Substitutions in a minibinder against the acyl carrier protein AcpXL

A serine stood out among the leucines, valines and methionines of the binding site on AcpXL, an acyl carrier protein from Alphaproteobacteria. In this family, the serine of the Asp-Ser-Leu motif bears the phosphopantetheine arm that holds acyl chains.

Target sequence: MAASAAQVSGISLNDVVAEIATALVPFKKSDIEITATTDIARDLNMDSLAVMDLLMELEDKFDVSIPLNMVPEIATVGQLAQTVIDSKKGA

Starting minibinder, 93 residues: SRPIREFIELMSEFARRGEIDLEELERIVREVLREAGASEEEIERILEKFREAAKNPRAFKALLRAAVWAVSLAEKGIIDDEELRRQFLGLLN

In silico complex, binder last:
Amino acid sequence: MAASAAQVSGISLNDVVAEIATALVPFKKSDIEITATTDIARDLNMDSLAVMDLLMELEDKFDVSIPLNMVPEIATVGQLAQTVIDSKKGA
Amino acid sequence: SRPIREFIELMSEFARRGEIDLEELERIVREVLREAGASEEEIERILEKFREAAKNPRAFKALLRAAVWAVSLAEKGIIDDEELRRQFLGLLN
């Protein structure tokens, strides 16, 4: 019900999660699926430069600007996706 | 740690203002790196990177977000001071 209304506004959380998961495939530690609950720092082989590149890619792809103060709040793929959604709404 | 907490608070202030004060940033980066055990030479190399990046808003935003990510991991206890120092030195590449 609520997910349908968000999808009509142009970007769904699930679509953003899927794009992030695709970008993160090279950093997987195992064959386990990347999901919204995947912890970026703990579950993947990423350093700060790799995370920077991911954020730039998402900003370009979704035409958003992620605020500096939101970066510390991002732990999981789902939280990053929600941050992208929230940043689009604020545009 | 106090410098780490101040760094994150300053990022909230920069976001609220929509503008980055390089002097404030350099002060807190220096304090974070000193606490993390970086040498004065390492600190100055990193600060020079921030000054050069500041000439290009896109490059500066990217560099600053990488630094914010590393500091946030230290704040959460995911990395220690040695790894925080290494993450900052990695920004020189």

All structures and outcomes described here were predicted by computation, and none came from an experiment.

In the starting model, that serine, target Ser48, was hydrogen-bonded to Gln87 on the binder's fifth helix. The binder's fourth helix supplied most of the other contacts, lying across target Val51, Met52, Leu55, Leu68, Val71 and Pro72, while its first helix reached target Leu68 and Asn69. Each trial made one or more substitutions in the best binder so far, called the working design, and was judged against it.

Trial 1. Leu73Tyr made the modelled interface deteriorate sharply. Binder Leu73, on the fourth helix, had rested against target Ala41, and with tyrosine there the binder could not be placed reliably. The longer, hydroxyl-tipped ring may not have fitted, but there were no dependable contacts to confirm this.

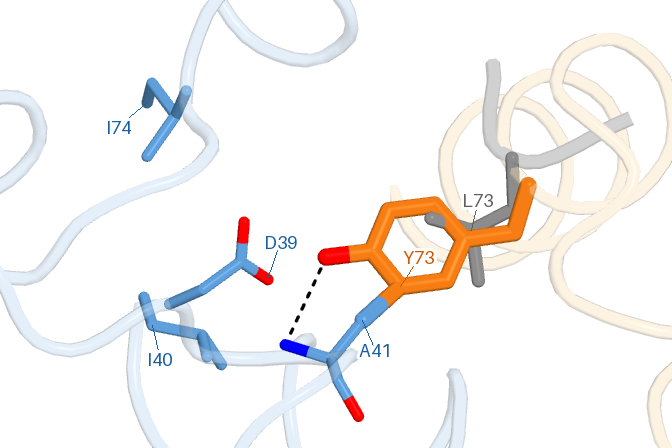
Leu73Tyr, with the old side chain in gray, the new one in orange, and target Asp39, Ile40, Ala41 and Ile74 in blue. The close-ups each come from a single predicted structure, whose polar contacts are dashed; only those that persist from model to model count as bonds in the text.

Trial 2. With Val68Gly + Trp69Phe, the modelled interface deteriorated greatly. On the fourth helix, binder Val68 had covered target Val71 and Pro72, and binder Trp69 had spanned target Ile40, Ala41, Ser48, Val51, Val71 and Ile74. Glycine only grazed target Val71, and phenylalanine retained just target Val51. A new contact between binder Ile8 and target Pro72 evidently did not compensate. Both substitutions removed nonpolar surface, so either could have been costly.

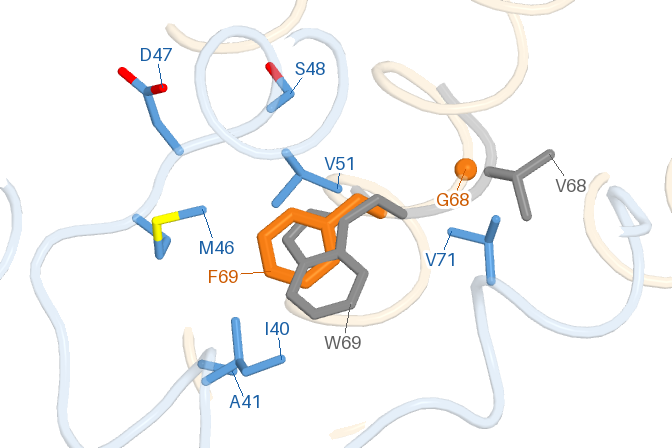
Val68Gly + Trp69Phe near target Ile40, Ala41, Ser48, Val51 and Val71.

Trial 3. Lys76Leu + Ile78Val brought a large deterioration of the modelled interface. Binder Lys76, on the fourth helix, had hydrogen-bonded to the backbone of target Pro72, and binder Ile78, in the following loop, had leaned on target Arg42. A leucine side chain cannot donate that bond and valine has less reach, but the variant had no trustworthy placement in which to check either explanation.

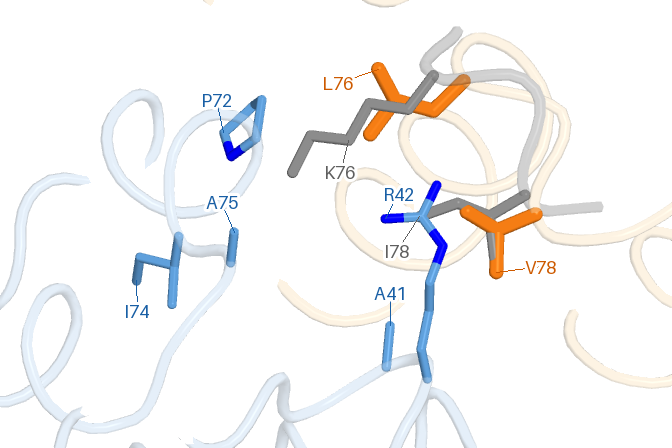
Lys76Leu + Ile78Val with target Ala41, Arg42, Pro72 and Ile74.

Trial 4. Val68Ile left the modelled interface essentially unchanged and was not kept. Isoleucine met target Val71 and Pro72 just as valine had. The position apparently had room for another carbon, though this one reached no new partner.

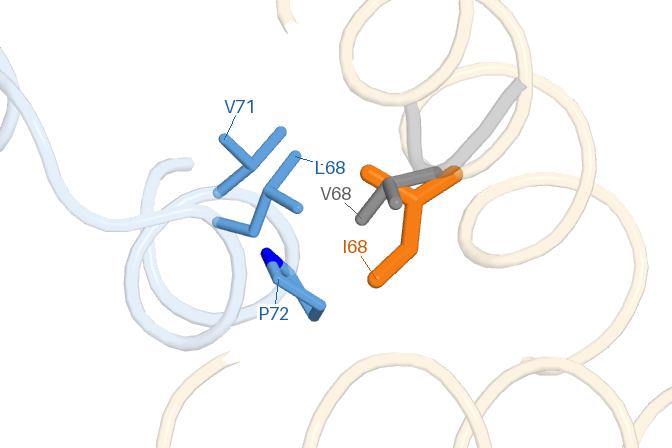
Val68Ile beside target Leu68, Val71 and Pro72.

Trial 5. After Val68Ile + Leu73Phe, the modelled interface deteriorated severely. Both positions kept their partners, with phenylalanine against target Ala41, but binder Trp69 lost target Ala41 and Ser48, and binder Gln87 rearranged its hydrogen bonding to that serine. Because Val68Ile alone had been neutral, Leu73Phe was the likelier cause. Together with the tyrosine result, this suggested that a ring at binder position 73 crowded its surroundings.

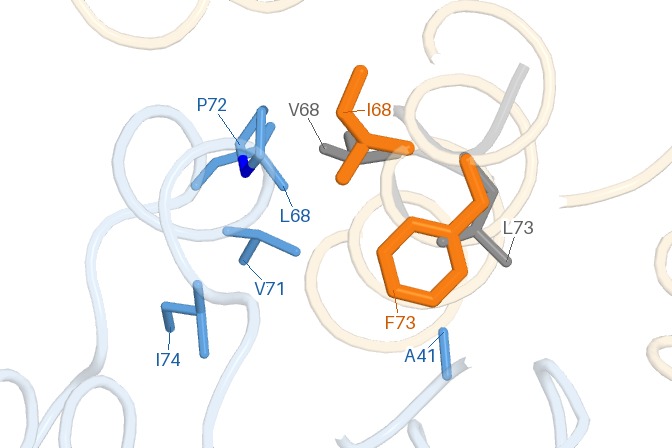
Val68Ile + Leu73Phe with target Ala41, Leu68, Val71, Pro72 and Ile74.

Trial 6. Ala15Leu caused the modelled interface to deteriorate substantially. Binder Ala15, on the first helix, had touched target Asn69, and leucine did the same, so the contacts did not explain the loss. A bulky nonpolar group may simply have suited that polar neighbour less well than a methyl did.

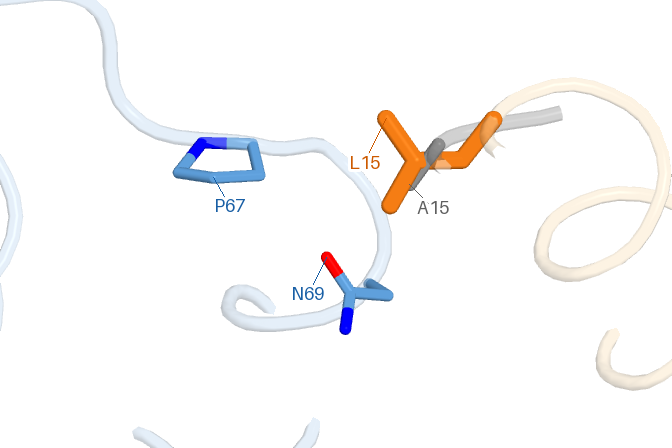
Ala15Leu next to target Pro67 and Asn69.

Trial 7. Ala15Leu + Ile20Val + Arg58Tyr produced a steep deterioration in the modelled interface. The leucine again met target Asn69, while binder position 20, in a loop, had no lasting target contact before or after. On the fourth helix, binder Arg58 had only brushed target Met56 and Asp60, whereas tyrosine settled against the methionine. Ala15Leu had been very damaging alone and could account for the result, leaving the other substitutions hard to judge.

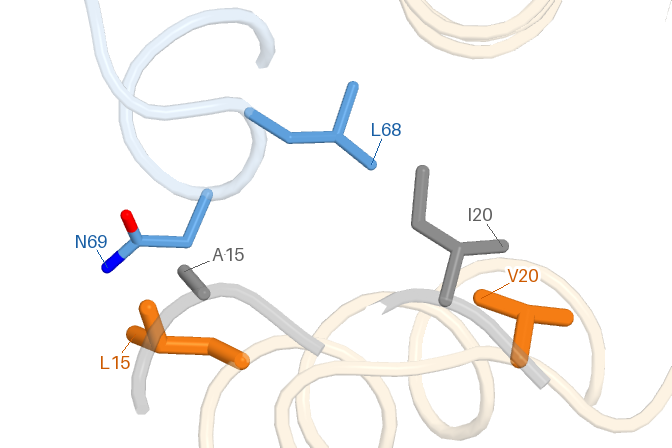
Ala15Leu + Ile20Val with target Leu68 and Asn69.

Trial 8. With Phe14Met + Leu64Ala + Gln87Leu, the modelled interface deteriorated heavily. Target Leu68 lost its light contact with binder position 14 on the first helix and most of its contact with position 64 on the fourth. Leucine at binder position 87 could not reproduce glutamine's hydrogen bonds to target Ser48, and binder Ala15 parted from target Asn69. Nonpolar and polar contacts disappeared together, so their costs could not be separated.

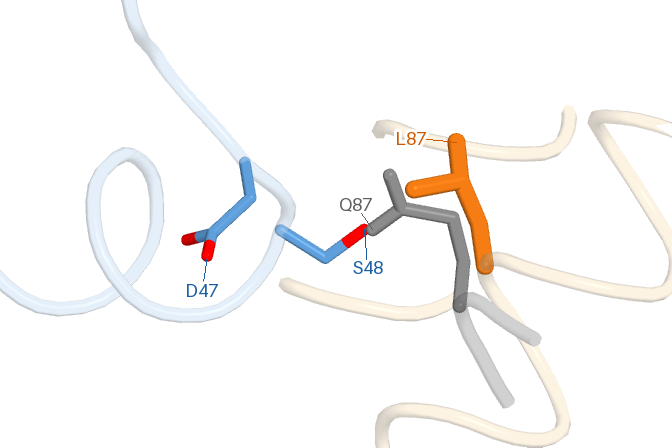
Gln87Leu beside target Asp47 and Ser48.

Trial 9. Ile8Phe + Leu91Phe made the modelled interface deteriorate. Binder position 8, on the first helix, gave up a faint contact with target Pro72, while position 91, on the fifth, stayed against target Leu49. Binder Arg58, Ala66 and Trp69 gained contacts with target Met56, Leu49 and Met52 respectively, but binder Ala15 lost target Asn69. The larger rings may have shifted the binder, adding contacts without giving a better fit.

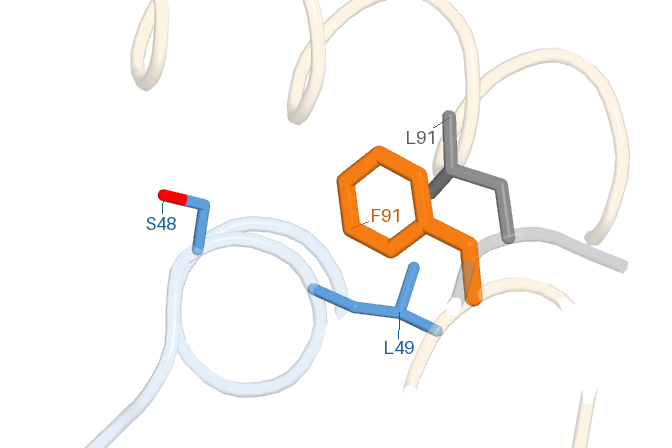
Leu91Phe beside target Ser48 and Leu49.

Trial 10. Lys61Leu + Ala70Gly + Leu91Asn led to a major deterioration of the modelled interface. On the fourth helix, binder Lys61 had formed a salt bridge with target Glu59 and a hydrogen bond with target Ser65; leucine instead lay against target Leu68. Glycine, which tends to destabilize helices, lost alanine's slight touch on target Ser48. Binder Asn91 hydrogen-bonded to that serine in place of leucine's contact with target Leu49, and binder Gln87 lost its own bonds to the serine. Any of these changes could have contributed.

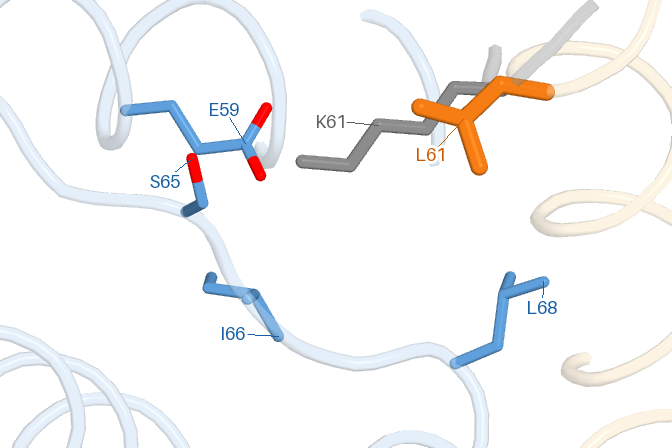
Lys61Leu with target Glu59, Ser65, Ile66 and Leu68.

Trial 11. With Leu91Asn alone, the modelled interface deteriorated sharply. Asparagine still touched target Leu49 and added a hydrogen bond to target Ser48. An amide must shed water to enter an interface, and the new bond probably did not repay that cost or replace the leucine-against-leucine contact.

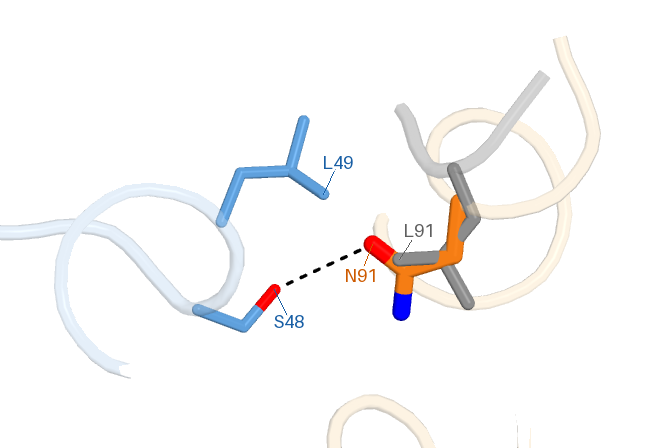
Leu91Asn near target Ser48 and Leu49.

Trial 12. Val68Ile + Lys76Gln caused the modelled interface to deteriorate. Isoleucine kept target Val71 and Pro72, but glutamine only skimmed the proline and lost lysine's hydrogen bond to its backbone. Given the neutral result for Val68Ile, Lys76Gln was probably responsible. Glutamine can donate a hydrogen bond, but it may have lacked the necessary reach or charge.

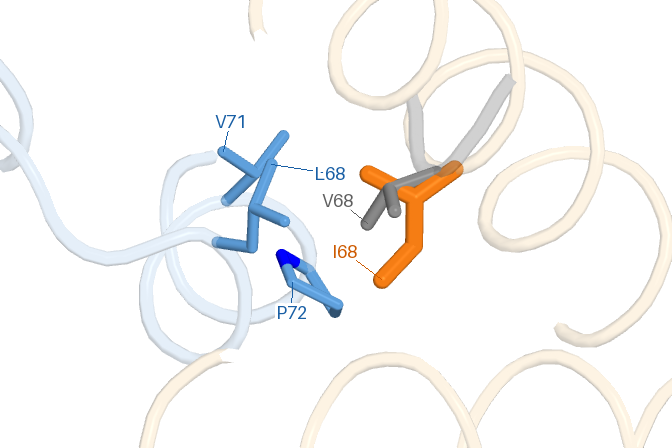
Val68Ile with target Leu68, Val71 and Pro72.

Trial 13. After Leu63Met + Ser72Arg + Leu73Arg, the modelled interface deteriorated greatly. Along the fourth helix, binder Leu63 had grazed target Met52, while binder Ser72 and Leu73 had sat against target Pro72 and Ala41 respectively. No reliable arrangement emerged for the variant. Long, charged arginines plausibly fitted poorly against those small nonpolar partners, although no substitution was isolated.

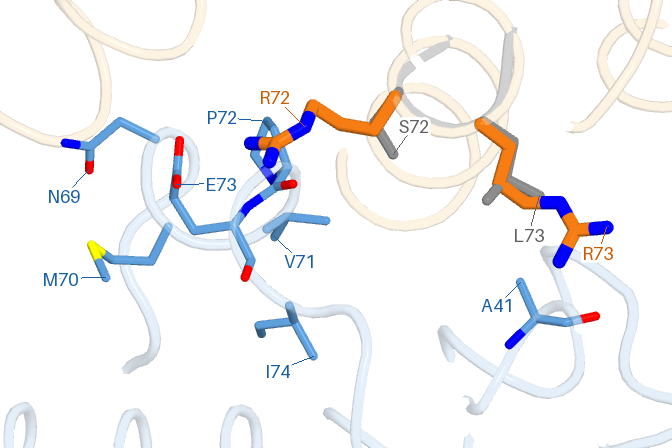
Ser72Arg + Leu73Arg laid onto the earlier design's pose, with target Ala41, Val71, Pro72, Glu73 and Ile74.

Trial 14. With Ile8Leu + Val68Leu + Trp69Tyr, the modelled interface improved, and all three substitutions entered the working design. The binder's new Leu68 kept target Val71 and Pro72 and also reached the target's own Leu68, which binder Leu64 ceased to contact. Tyrosine held target Ser48, Val51 and Val71 and touched Met52, giving up Ile40, Ala41 and Ile74. Binder Leu8 made no persistent target contact. Leucine branches farther from the backbone than valine or isoleucine and favors helices, making Val68Leu a plausible but unproven source of the gain.

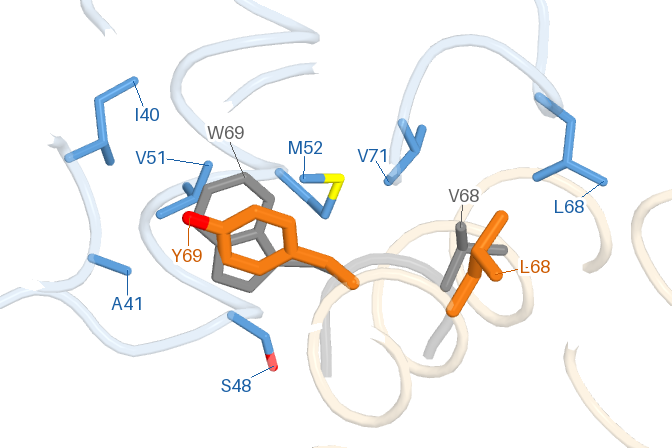
Val68Leu + Trp69Tyr among target Ser48, Val51, Met52, Leu68 and Val71.

Trial 15. Ser72Gly made the modelled interface deteriorate and was discarded. Binder Ser72 had rested on target Pro72, which glycine scarcely reached. The loss of this small contact, a more flexible fourth helix, or both could explain the result.

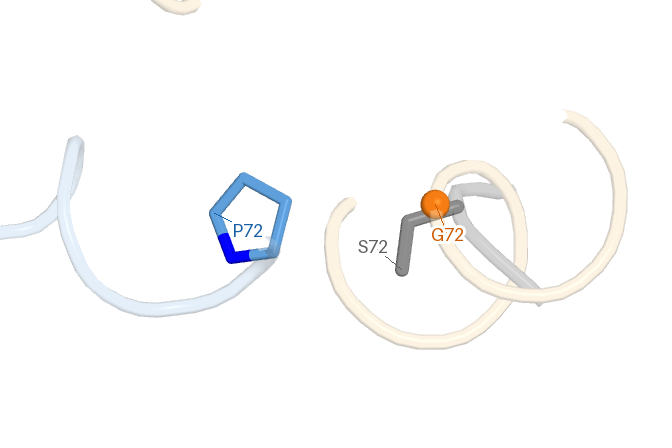
Ser72Gly opposite target Pro72.

Trial 16. Arg65Phe improved the modelled interface and was carried forward. On the fourth helix, binder Arg65 had lain across target Met52, Leu55, Leu68 and Val71 and formed a salt bridge with target Glu59. Phenylalanine kept those nonpolar partners and also pressed against target Met56, Glu59 and Ile66. Meanwhile, binder Lys61 regained its salt bridge to target Glu59, and binder Arg58 contacted target Met56 and paired with target Asp60. The ring probably suited this largely hydrophobic patch better, with its neighbours taking over the charge pairing.

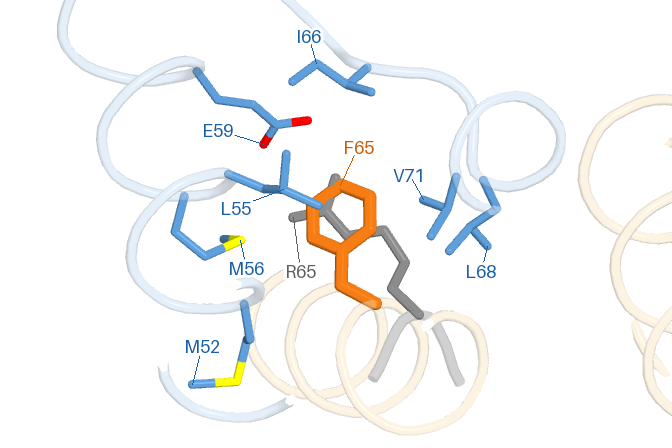
Arg65Phe among target Met52, Leu55, Met56, Glu59, Ile66, Leu68 and Val71.

Trial 17. After Leu25Phe + Tyr69Trp, the modelled interface improved, and both substitutions joined the working design. The restored tryptophan kept target Ser48, Val51 and Val71 and recovered Ile40 and Ala41, while binder Gln87 settled against target Ser48. Binder position 25, on the second helix, had no stable target contact with either side chain. The broader ring of tryptophan offered the more direct explanation, though an internal effect of binder Phe25 remained possible. The tyrosine may therefore have been a passenger in trial 14.

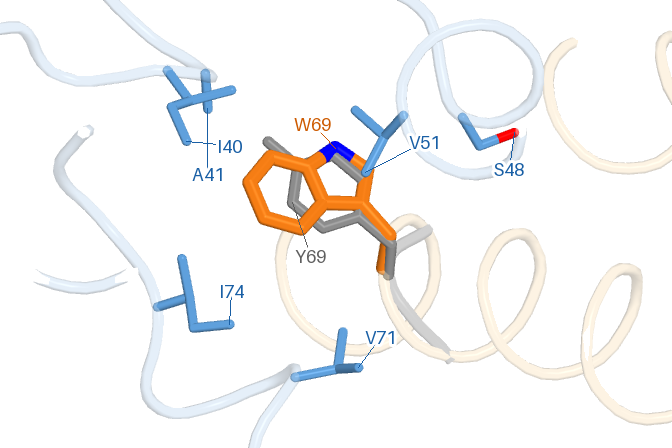
Tyr69Trp among target Ile40, Ala41, Ser48, Val51, Val71 and Ile74.

Trial 18. With Leu63Glu, the modelled interface held about steady, and the working design kept leucine. Both side chains only brushed target Met52. The position was probably exposed enough for a charge to remain in water.

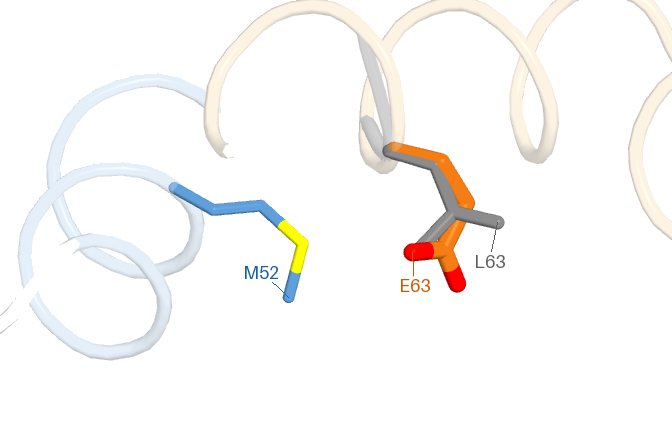
Leu63Glu near target Met52.

Trial 19. Ala15Ile + Ala59Glu + Phe65His brought a deterioration of the modelled interface. Binder Ile15 touched target Leu68 as well as Asn69, and binder position 59, on the fourth helix, still had no regular partner. Histidine kept target Leu55, Ile66, Leu68 and Val71 and hydrogen-bonded to the Ile66 backbone, but lost Met52, Met56 and Glu59. Binder Arg58 also left target Met56, and binder Trp69 exchanged target Ile40 for Asp47, while binder Leu63 gained target Met52 and binder Gln87 added a backbone hydrogen bond to target Ser48. The smaller, more polar ring may have covered the methionines poorly, though its effect was not isolated.

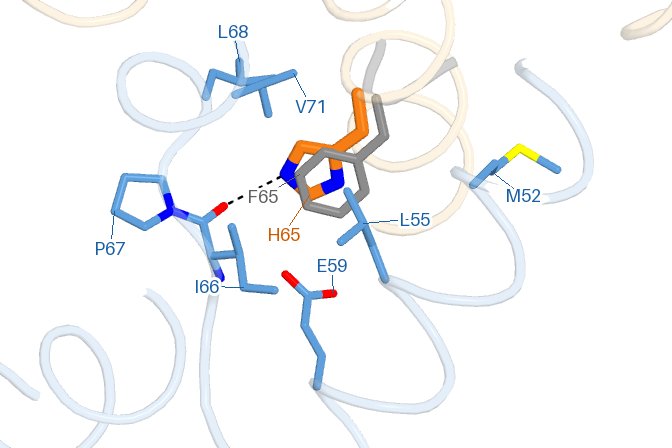
Phe65His with target Met52, Leu55, Glu59, Ile66, Leu68 and Val71.

The best design overall came from trial 17 and differed from the start by Ile8Leu + Leu25Phe + Arg65Phe + Val68Leu, with binder Trp69 restored. Its modelled interface had improved greatly over the starting one and was predicted with confidence.

Final sequence: SRPIREFLELMSEFARRGEIDLEEFERIVREVLREAGASEEEIERILEKFREAAKNPRAFKALLFAALWAVSLAEKGIIDDEELRRQFLGLLN

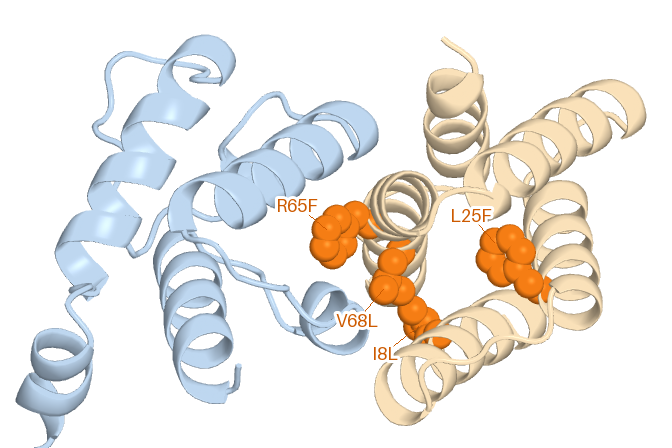
The whole final complex, with the target in pale blue, the binder in pale orange and the side chains that differ from the start as orange spheres.

Against AcpXL, the predictions favored a binder helix with a broad hydrophobic centre: phenylalanine at position 65 over target Met52, Leu55, Met56 and Ile66, an aliphatic residue such as leucine at 68 against target Leu68, Val71 and Pro72, and tryptophan at 69 reaching target Ile40, Ala41 and Val51. Around that centre they favored modest side chains, with binder Ala15 at target Asn69, binder Ser72 at target Pro72 and binder Leu73 at target Ala41. Polar contacts bordered the favored interface, with binder Arg58 and Lys61 pairing with target Asp60 and Glu59, binder Lys76 bonding to the target Pro72 backbone, and binder Gln87 bonding to target Ser48, although none of these was tested alone.

On the binder, the predictions disfavored leucine at position 15, aromatic rings at 73, glycine at 72 and asparagine in place of leucine at 91. Less directly, they argued against shrinking positions 68 and 69 together, placing arginines at 72 and 73, or replacing Lys76. Where a hydrophobic side chain was exchanged for a polar one that made a new hydrogen bond, the predictions preferred the design with the hydrophobic residue.